# Design review: a minibinder against quinol monooxygenase YgiN

The starting design is a 94-residue minibinder that lays one of its strands alongside a strand of the target, the bacterial quinol monooxygenase YgiN. All structures and binding effects described here are computed predictions, not experimental findings.

Target sequence: MGEVTLSGLLVCRSDEEVAAVEAHLRAHIELTRAEPGCLSFDVVRTEDPWVWRVDERFDGPAAFAAHQQRVAAGEWGAATKTVERRYSVRGL

Starting design: GIRIYRRRNQIIIELSLEELKREARRRGLDPLYALYRIAQEKAREYGAASVKYIIYDSEGDIMAEATIERGSDDLHYTIITPDARRARRRARRQ

This is the structural model for those sequences.
């Protein structure tokens, strides 16, 4: 029991939001993949230059919650706080 | 205040982010897990097929929506933070 998975879209609606994602995404991926309990973490630009596909897997609720707290407290969360997220979370 | 009402086979829960955080703390859960837990409780209590949340920021703008089907381990959510353009437009008086 039970991996927690998140999938969906990160949807920018301005050039400022795109710039924020582009400036911070690499570090965010690296930090997330280094978190205990992160099984996979992928954020890939789609054909729409304003939209990224997000796919995350964590080995359980504690790892997922810790990840959410780091995002909320960190530079990625601050820099991209206005960007719309359309996510589905499974395994709760 | 938290507003709960039924629309067809769906329970609608409207609350602020602060109210959600308070309820999550009371339960010892992160807010996302609190949404899930509360939704399953309400769906069972009212016999509804699903629960929809509408979550407001401190300015009264919708910041997130979530939908949970009764009995599902899936939670679907959109975090709709006001972008700077929308927030500035709503706040400006001409």
């Amino acid at each position: 029991m039970g991996e927690v998975t998140l999938s969906g879209l990160l949807v920018c609606r301005s050039d400022e939001e795109v710039a924020a994602v582009e400036a911070h995404l690499r570090a965010h991926i690296e930090l997330t993949r280094a978190e205990p309990g992160c099984l996979s973490f992928d954020v890939v630009r789609t054909e729409d230059p304003w939209v990224w596909r997000v796919d995350e897997r964590f080995d359980g609720p504690a790892a997922f919650a810790a990840h959410q707290q780091r995002v909320a407290a960190g530079e990625w969360g601050a820099a991209t706080k206005t960007v719309e997220r359309r996510y589905s979370v499974r395994g709760l | 205040g938290i507003r709960i009402y039924r629309r067809r086979n769906q329970i609608i829960i409207e609350l602020s982010l602060e109210e959600l955080k308070r309820e999550a703390r009371r339960r010892g859960l992160d807010p996302l897990y609190a949404l899930y837990r509360i939704a399953q409780e309400k769906a069972r209590e009212y016999g509804a097929a699903s629960v929809k949340y509408i979550i407001y920021d401190s300015e009264g703008d919708i910041m997130a929506e979530a939908t949970i089907e009764r009995g599902s381990d899936d939670l679907h959510y959109t975090i709709i933070t006001p972008d700077a353009r929308r927030a500035r437009r709503r706040a400006r008086r001409q």

Binder residues Leu75, Tyr77 and Ile79 form backbone hydrogen bonds with target Val89, Tyr87 and Arg85, respectively. In the loop leading into this strand, binder Asp73 and Asp74 form salt bridges with target Arg90, while at the far end binder Thr81 meets target Thr82. The binder's second helix sets Leu32, Tyr33 and Tyr36 against a nonpolar patch made of target Pro61, Phe64 and Leu92.

Each round modifies the working design, meaning the best design up to that point.

## The paired strand and its flanks

Round 1 tests Tyr77Phe. With it in place, predicted binding is weaker than for the starting design. Binder Tyr77 rests against target Tyr87 and Val89, and phenylalanine keeps the ring while dropping the hydroxyl. The variant has no reliable pose on the target, and the original contacts do not explain why so small a change matters.

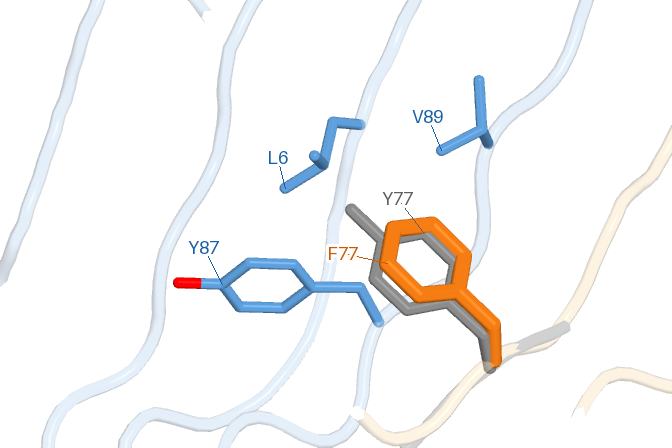
Tyr77Phe near target Leu6, Tyr87 and Val89, with the old side chain in gray, the new one in orange and target residues in blue. Dashes in these pictures mark polar contacts in a single prediction; only those that persist from model to model count as bonds in the text.

In round 2, binding under Asp73Gly is predicted to be impaired. Besides its salt bridge, binder Asp73 makes a backbone hydrogen bond with target Gly91. Glycine removes the charge and frees the backbone, and the variant cannot be placed with confidence. A loop that has become too flexible is one plausible cause.

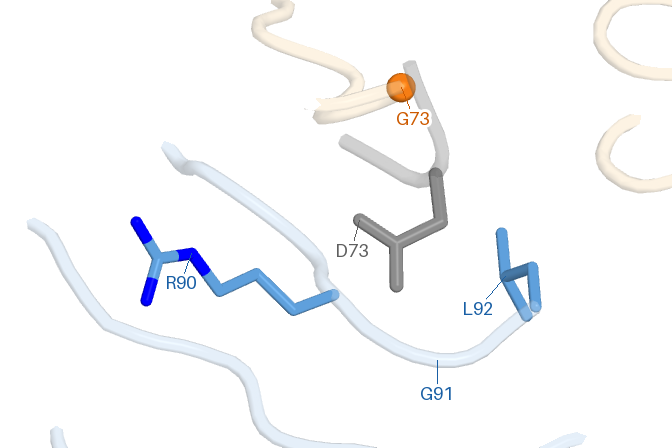
Asp73Gly beside target Arg90, Gly91 and Leu92.

Round 3 combines Tyr77Trp, Thr78Gly and Arg86Ala, and the predicted verdict is a severely impaired binder. In the working design, Thr78 lies against target Glu84, while the binder's Arg86, in its third helix, has no lasting contact. No dependable pose emerges. A bulkier ring next to glycine, a poor strand former, may disrupt the pairing, but the mutations cannot be judged separately.

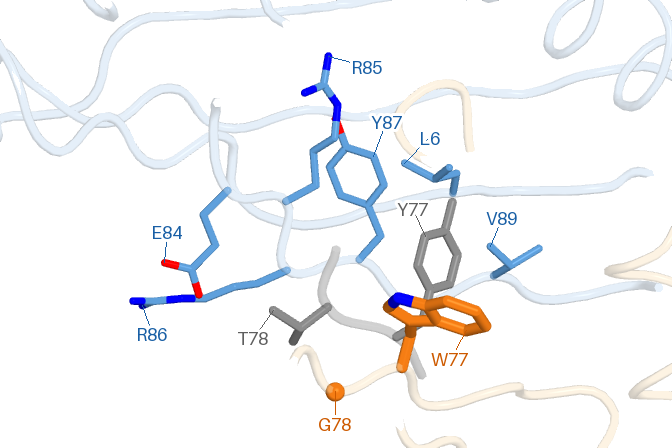
Tyr77Trp and Thr78Gly with target Leu6, Glu84, Arg85, Arg86, Tyr87 and Val89.

Round 4 introduces Arg85Glu in the binder's third helix, and predicted binding is about the same as for the working design. Neither side chain engages the target consistently, which probably explains why reversing the charge is tolerated. The mutation is not kept.

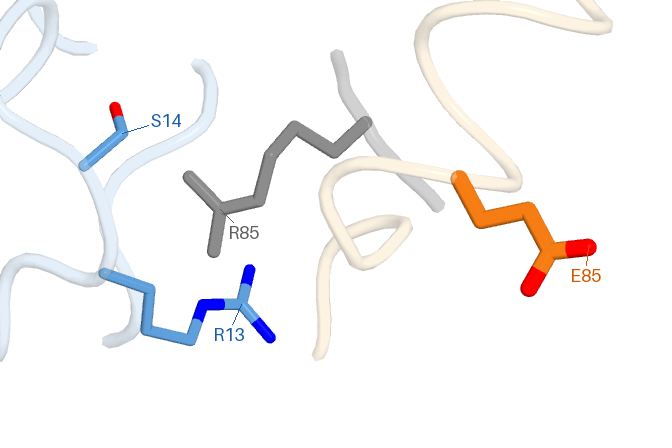
Binder mutation Arg85Glu, shown with target Arg13 and Ser14.

In round 5, modelled binding under Asp73Tyr and Thr78Trp is impaired. Large aromatics replace both the acid that pairs with target Arg90 and the small, strand-favoring threonine beside target Glu84. The variant's placement is uncertain, and either lost charge or added bulk could contribute.

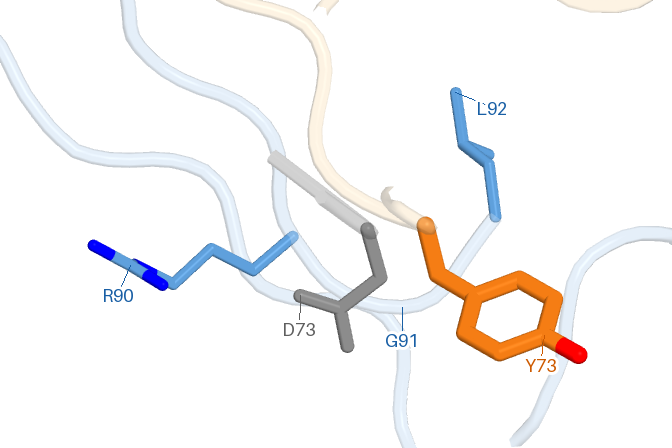
Asp73Tyr beside target Arg90, Gly91 and Leu92.

Round 6 pairs Leu75Lys with Ile79Glu, and the computed verdict is a far poorer binder, with no trustworthy pose. Binder Leu75 normally sits against target Leu92, and Ile79 against target Arg85. Glutamate might seem a natural partner for that arginine, but both mutations put charge where nonpolar side chains pack. The cost of stripping water from those charges is a likely explanation.

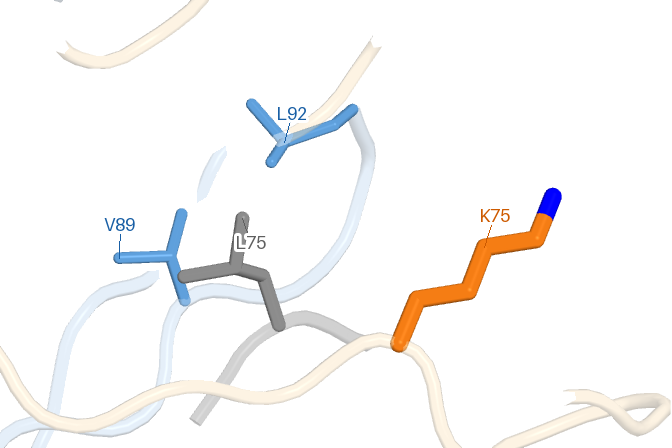
Leu75Lys, laid onto the earlier design's pose, with target Val89 and Leu92.

Round 7 brings Leu75Tyr and His76Phe. With both in place, predicted binding is far weaker than for the working design, and no convincing complex forms. Phenylalanine cannot reproduce the hydrogen bond from binder His76 to target Ser88, and tyrosine may fit poorly against target Leu92. The starting sequence remains the working design.

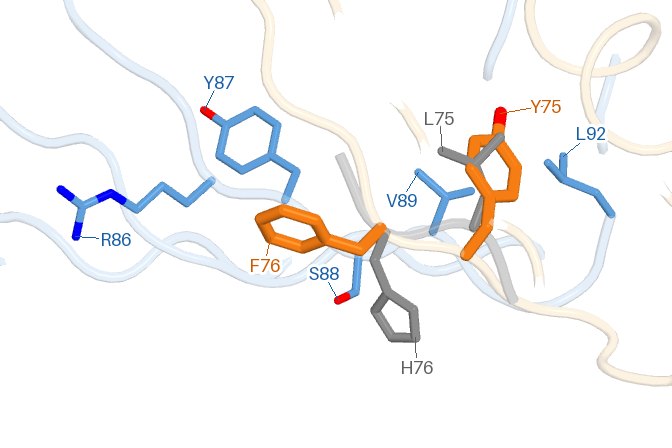
Leu75Tyr and His76Phe with target Arg86, Tyr87, Ser88, Val89 and Leu92.

## The target helix and the neighboring strand

In round 8, binding under Asp30Tyr and Asp74Val is predicted to be greatly improved. Binder Asp30, in a loop, only grazes target Ala65 and Gln69, whereas tyrosine lies across Pro61, Ala62 and Ala65 on the target helix. Binder Val74 gives up a salt bridge but stays against target Arg90 and also reaches Ser88.

Elsewhere, binder Asp73 loses its backbone bond to target Gly91, and His76 its packing against target Ser88. The added nonpolar contact seems to outweigh these losses, though neither mutation can be credited alone. Both are carried forward.

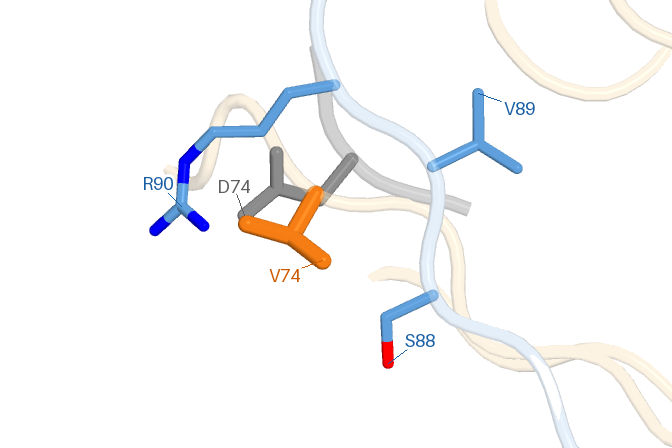
Asp74Val beside target Ser88, Val89 and Arg90.

Round 9 tests Tyr30Asn with Ile79Glu, and the predicted verdict is a severely impaired binder. The ring covering the target helix is removed, and a charge again replaces the isoleucine against target Arg85. Either could do harm, and without a reliable pose their roles remain unclear. Neither is kept.

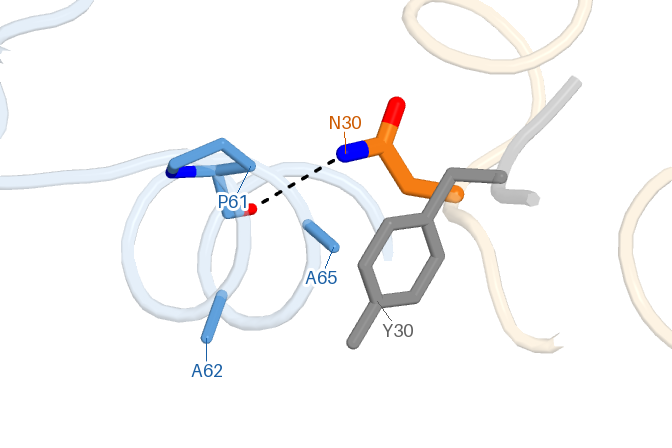
Tyr30Asn with target Pro61, Ala62 and Ala65.

Round 10 places Tyr33Gln in the binder's second helix, and predicted binding is stronger than for the working design. Glutamine touches target Pro61 and Leu92, as the tyrosine does, while binder Tyr77 stops packing against target Tyr87 and Val89. These contacts do not explain the gain, although they suggest that position 33 needs no ring. Gln33 joins the working design.

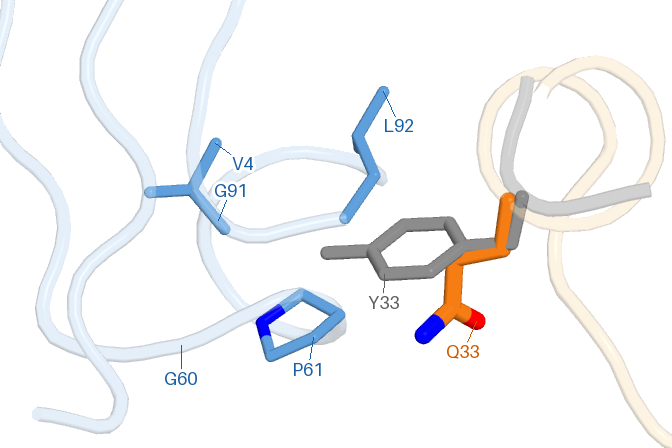
Tyr33Gln among target Val4, Gly60, Pro61, Gly91 and Leu92.

In round 11, computed binding under Tyr77Leu is improved. Old and new residues make the same backbone hydrogen bond with target Tyr87, and no new contact appears. Leucine may fit more easily now that the ring has stopped packing. Because phenylalanine and tryptophan are tested in an earlier background, the comparison with them is indirect. Leu77 is kept.

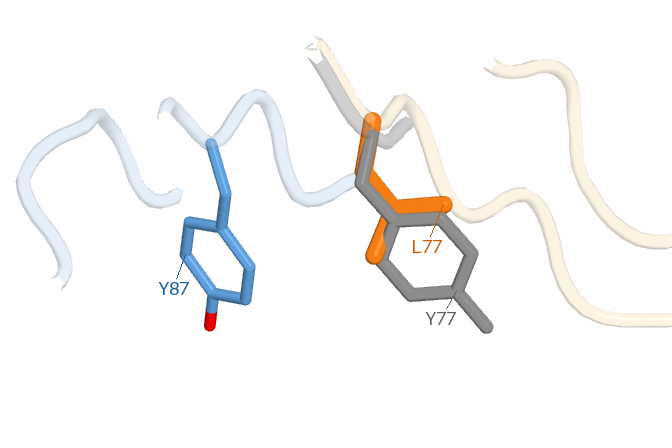
Tyr77Leu opposite target Tyr87.

## The loops and helices around the strand

Round 12 tests Asp73Glu, and the modelled verdict is an equivalent binder. By this stage binder Asp73 simply leans on target Arg90, without a salt bridge, and the longer acid does the same. The working design is unchanged.

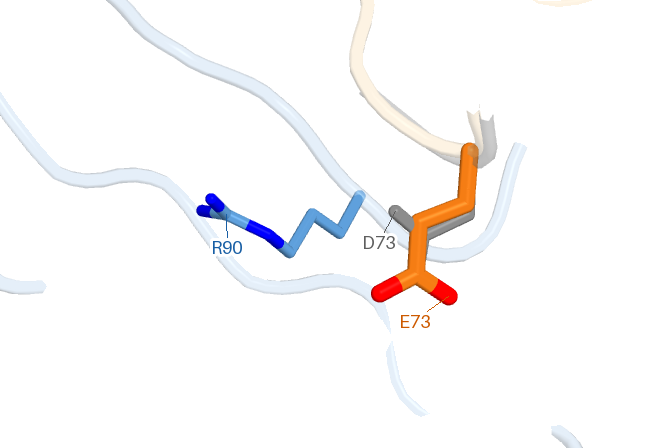
Asp73Glu beside target Arg90.

Round 13 puts Arg88Tyr in the binder's third helix, and predicted binding is about the same as for the working design. The arginine forms a salt bridge with target Glu84 but also sits near the positive charge of target Arg13. Tyrosine holds no persistent contact, so losing an attraction and a repulsion together may roughly cancel. Arg88 stays.

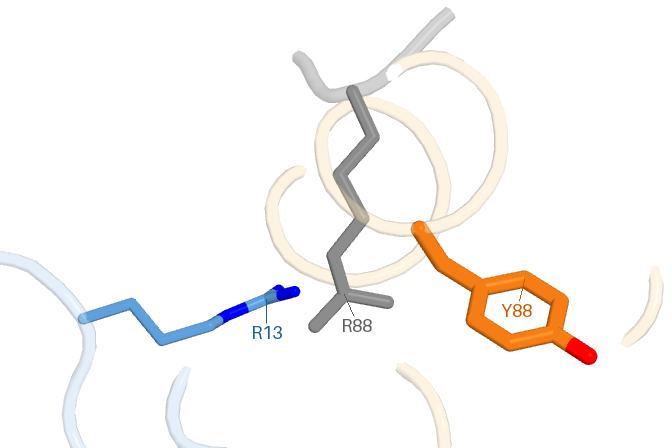
Arg88Tyr with target Arg13, the old binder laid onto the new pose.

In round 14, binding under Arg37Phe, Asp73Pro and Thr81Gly is predicted to be improved. Binder Arg37 has no stable partner, whereas Phe37 joins the second helix's packing around target Leu92. Pro73 trades packing against target Arg90 for glancing contact with Val89, Arg90 and Gly91.

Binder Thr81, which by now hydrogen-bonds to the backbone of target Lys81 and rests against Lys81 and Thr82, gives way to a glycine that only skims the surface. Binder Pro82 then settles against target Thr82. The new packing and a stiffer loop at position 73 could both help, but no mutation is isolated. All three are carried forward.

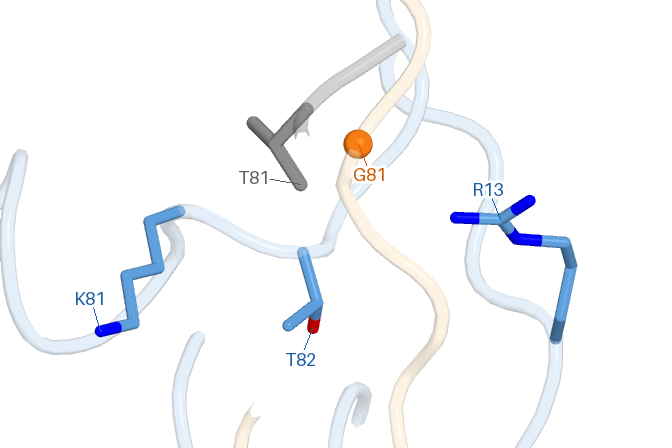
Thr81Gly near target Arg13, Lys81 and Thr82.

Round 15 combines Tyr30Phe and Arg88Lys, and the predicted verdict is an equivalent binder. Phenylalanine covers target Pro61, Ala62 and Ala65 just as tyrosine does, suggesting that the ring matters more than the hydroxyl. Binder Arg88 now pairs with target Glu16, and lysine loses that salt bridge with no evident net cost. Neither mutation is adopted.

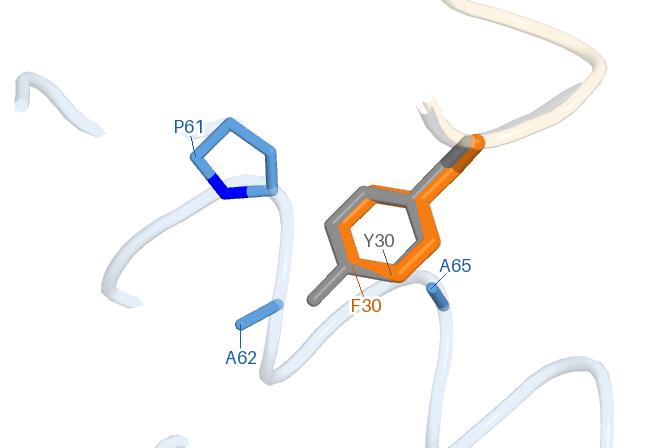
Tyr30Phe with target Pro61, Ala62 and Ala65.

Round 16 introduces Thr78Leu and Ala87Tyr. With these in place, expected binding is about the same as for the working design. Binder Leu78 meets target Glu84 as threonine does. Binder Ala87 merely brushes target Lys81 and Thr82, and tyrosine finds no regular partner, so the extra bulk appears to add nothing. Both mutations are set aside.

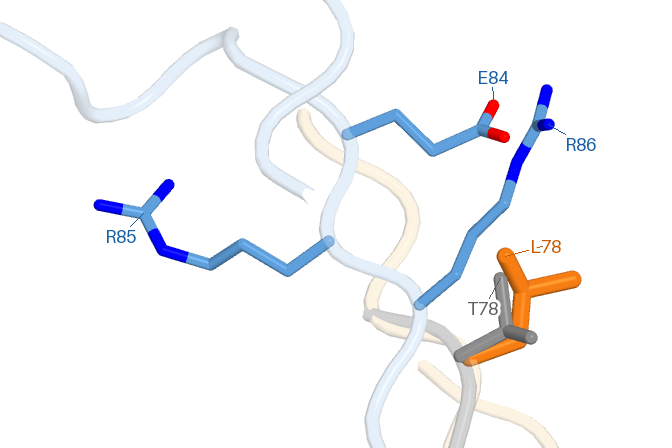
Thr78Leu opposite target Glu84, Arg85 and Arg86.

## The whole interface

The best design overall comes from round 14 and carries Asp30Tyr, Tyr33Gln, Arg37Phe, Asp73Pro, Asp74Val, Tyr77Leu and Thr81Gly. It is predicted to bind far better than the start, and its interface is modelled with confidence.

Final design: GIRIYRRRNQIIIELSLEELKREARRRGLYPLQALYFIAQEKAREYGAASVKYIIYDSEGDIMAEATIERGSPVLHLTIIGPDARRARRRARRQ

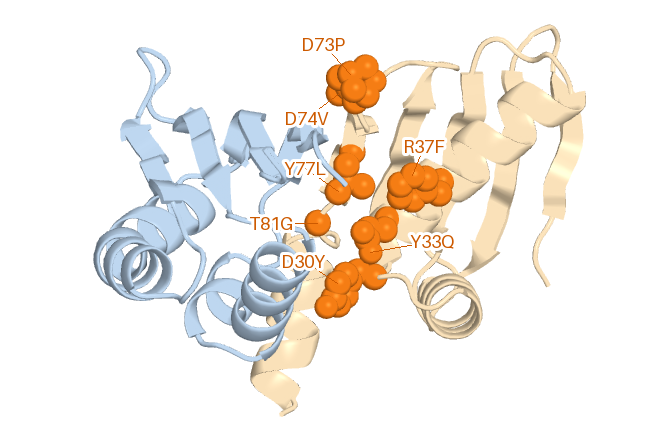
The final complex, with the target in pale blue, the binder in pale orange and side chains that differ from the start as orange spheres.

The predictions favor a binder strand whose positions 75, 77 and 79 pair with the backbone of target Val89, Tyr87 and Arg85. Aliphatic side chains suit these positions in the final context: leucine at 75 and 77, and isoleucine at 79. His76 supplies a hydrogen bond to target Ser88, and position 78 appears to accept threonine or leucine.

Around the strand, the predictions favor nonpolar packing. On the binder, that means an aromatic ring at 30 over the target helix, valine at 74 against target Ser88 and Arg90, and Leu32, Tyr36 and Phe37 around target Leu92, with glutamine preferred to tyrosine at 33. Pro73 and Gly81 are supported only together with Phe37. Changes at binder positions 85, 87 and 88 make little predicted difference.

The changes to avoid are glycine at binder position 73 and, at least in the starting context, phenylalanine at 77. Combined mutations also argue, less directly, against charges at 75 or 79, aromatics at 73 or 75, phenylalanine at 76, tryptophan at 77 or 78, glycine at 78, and removing the ring at 30.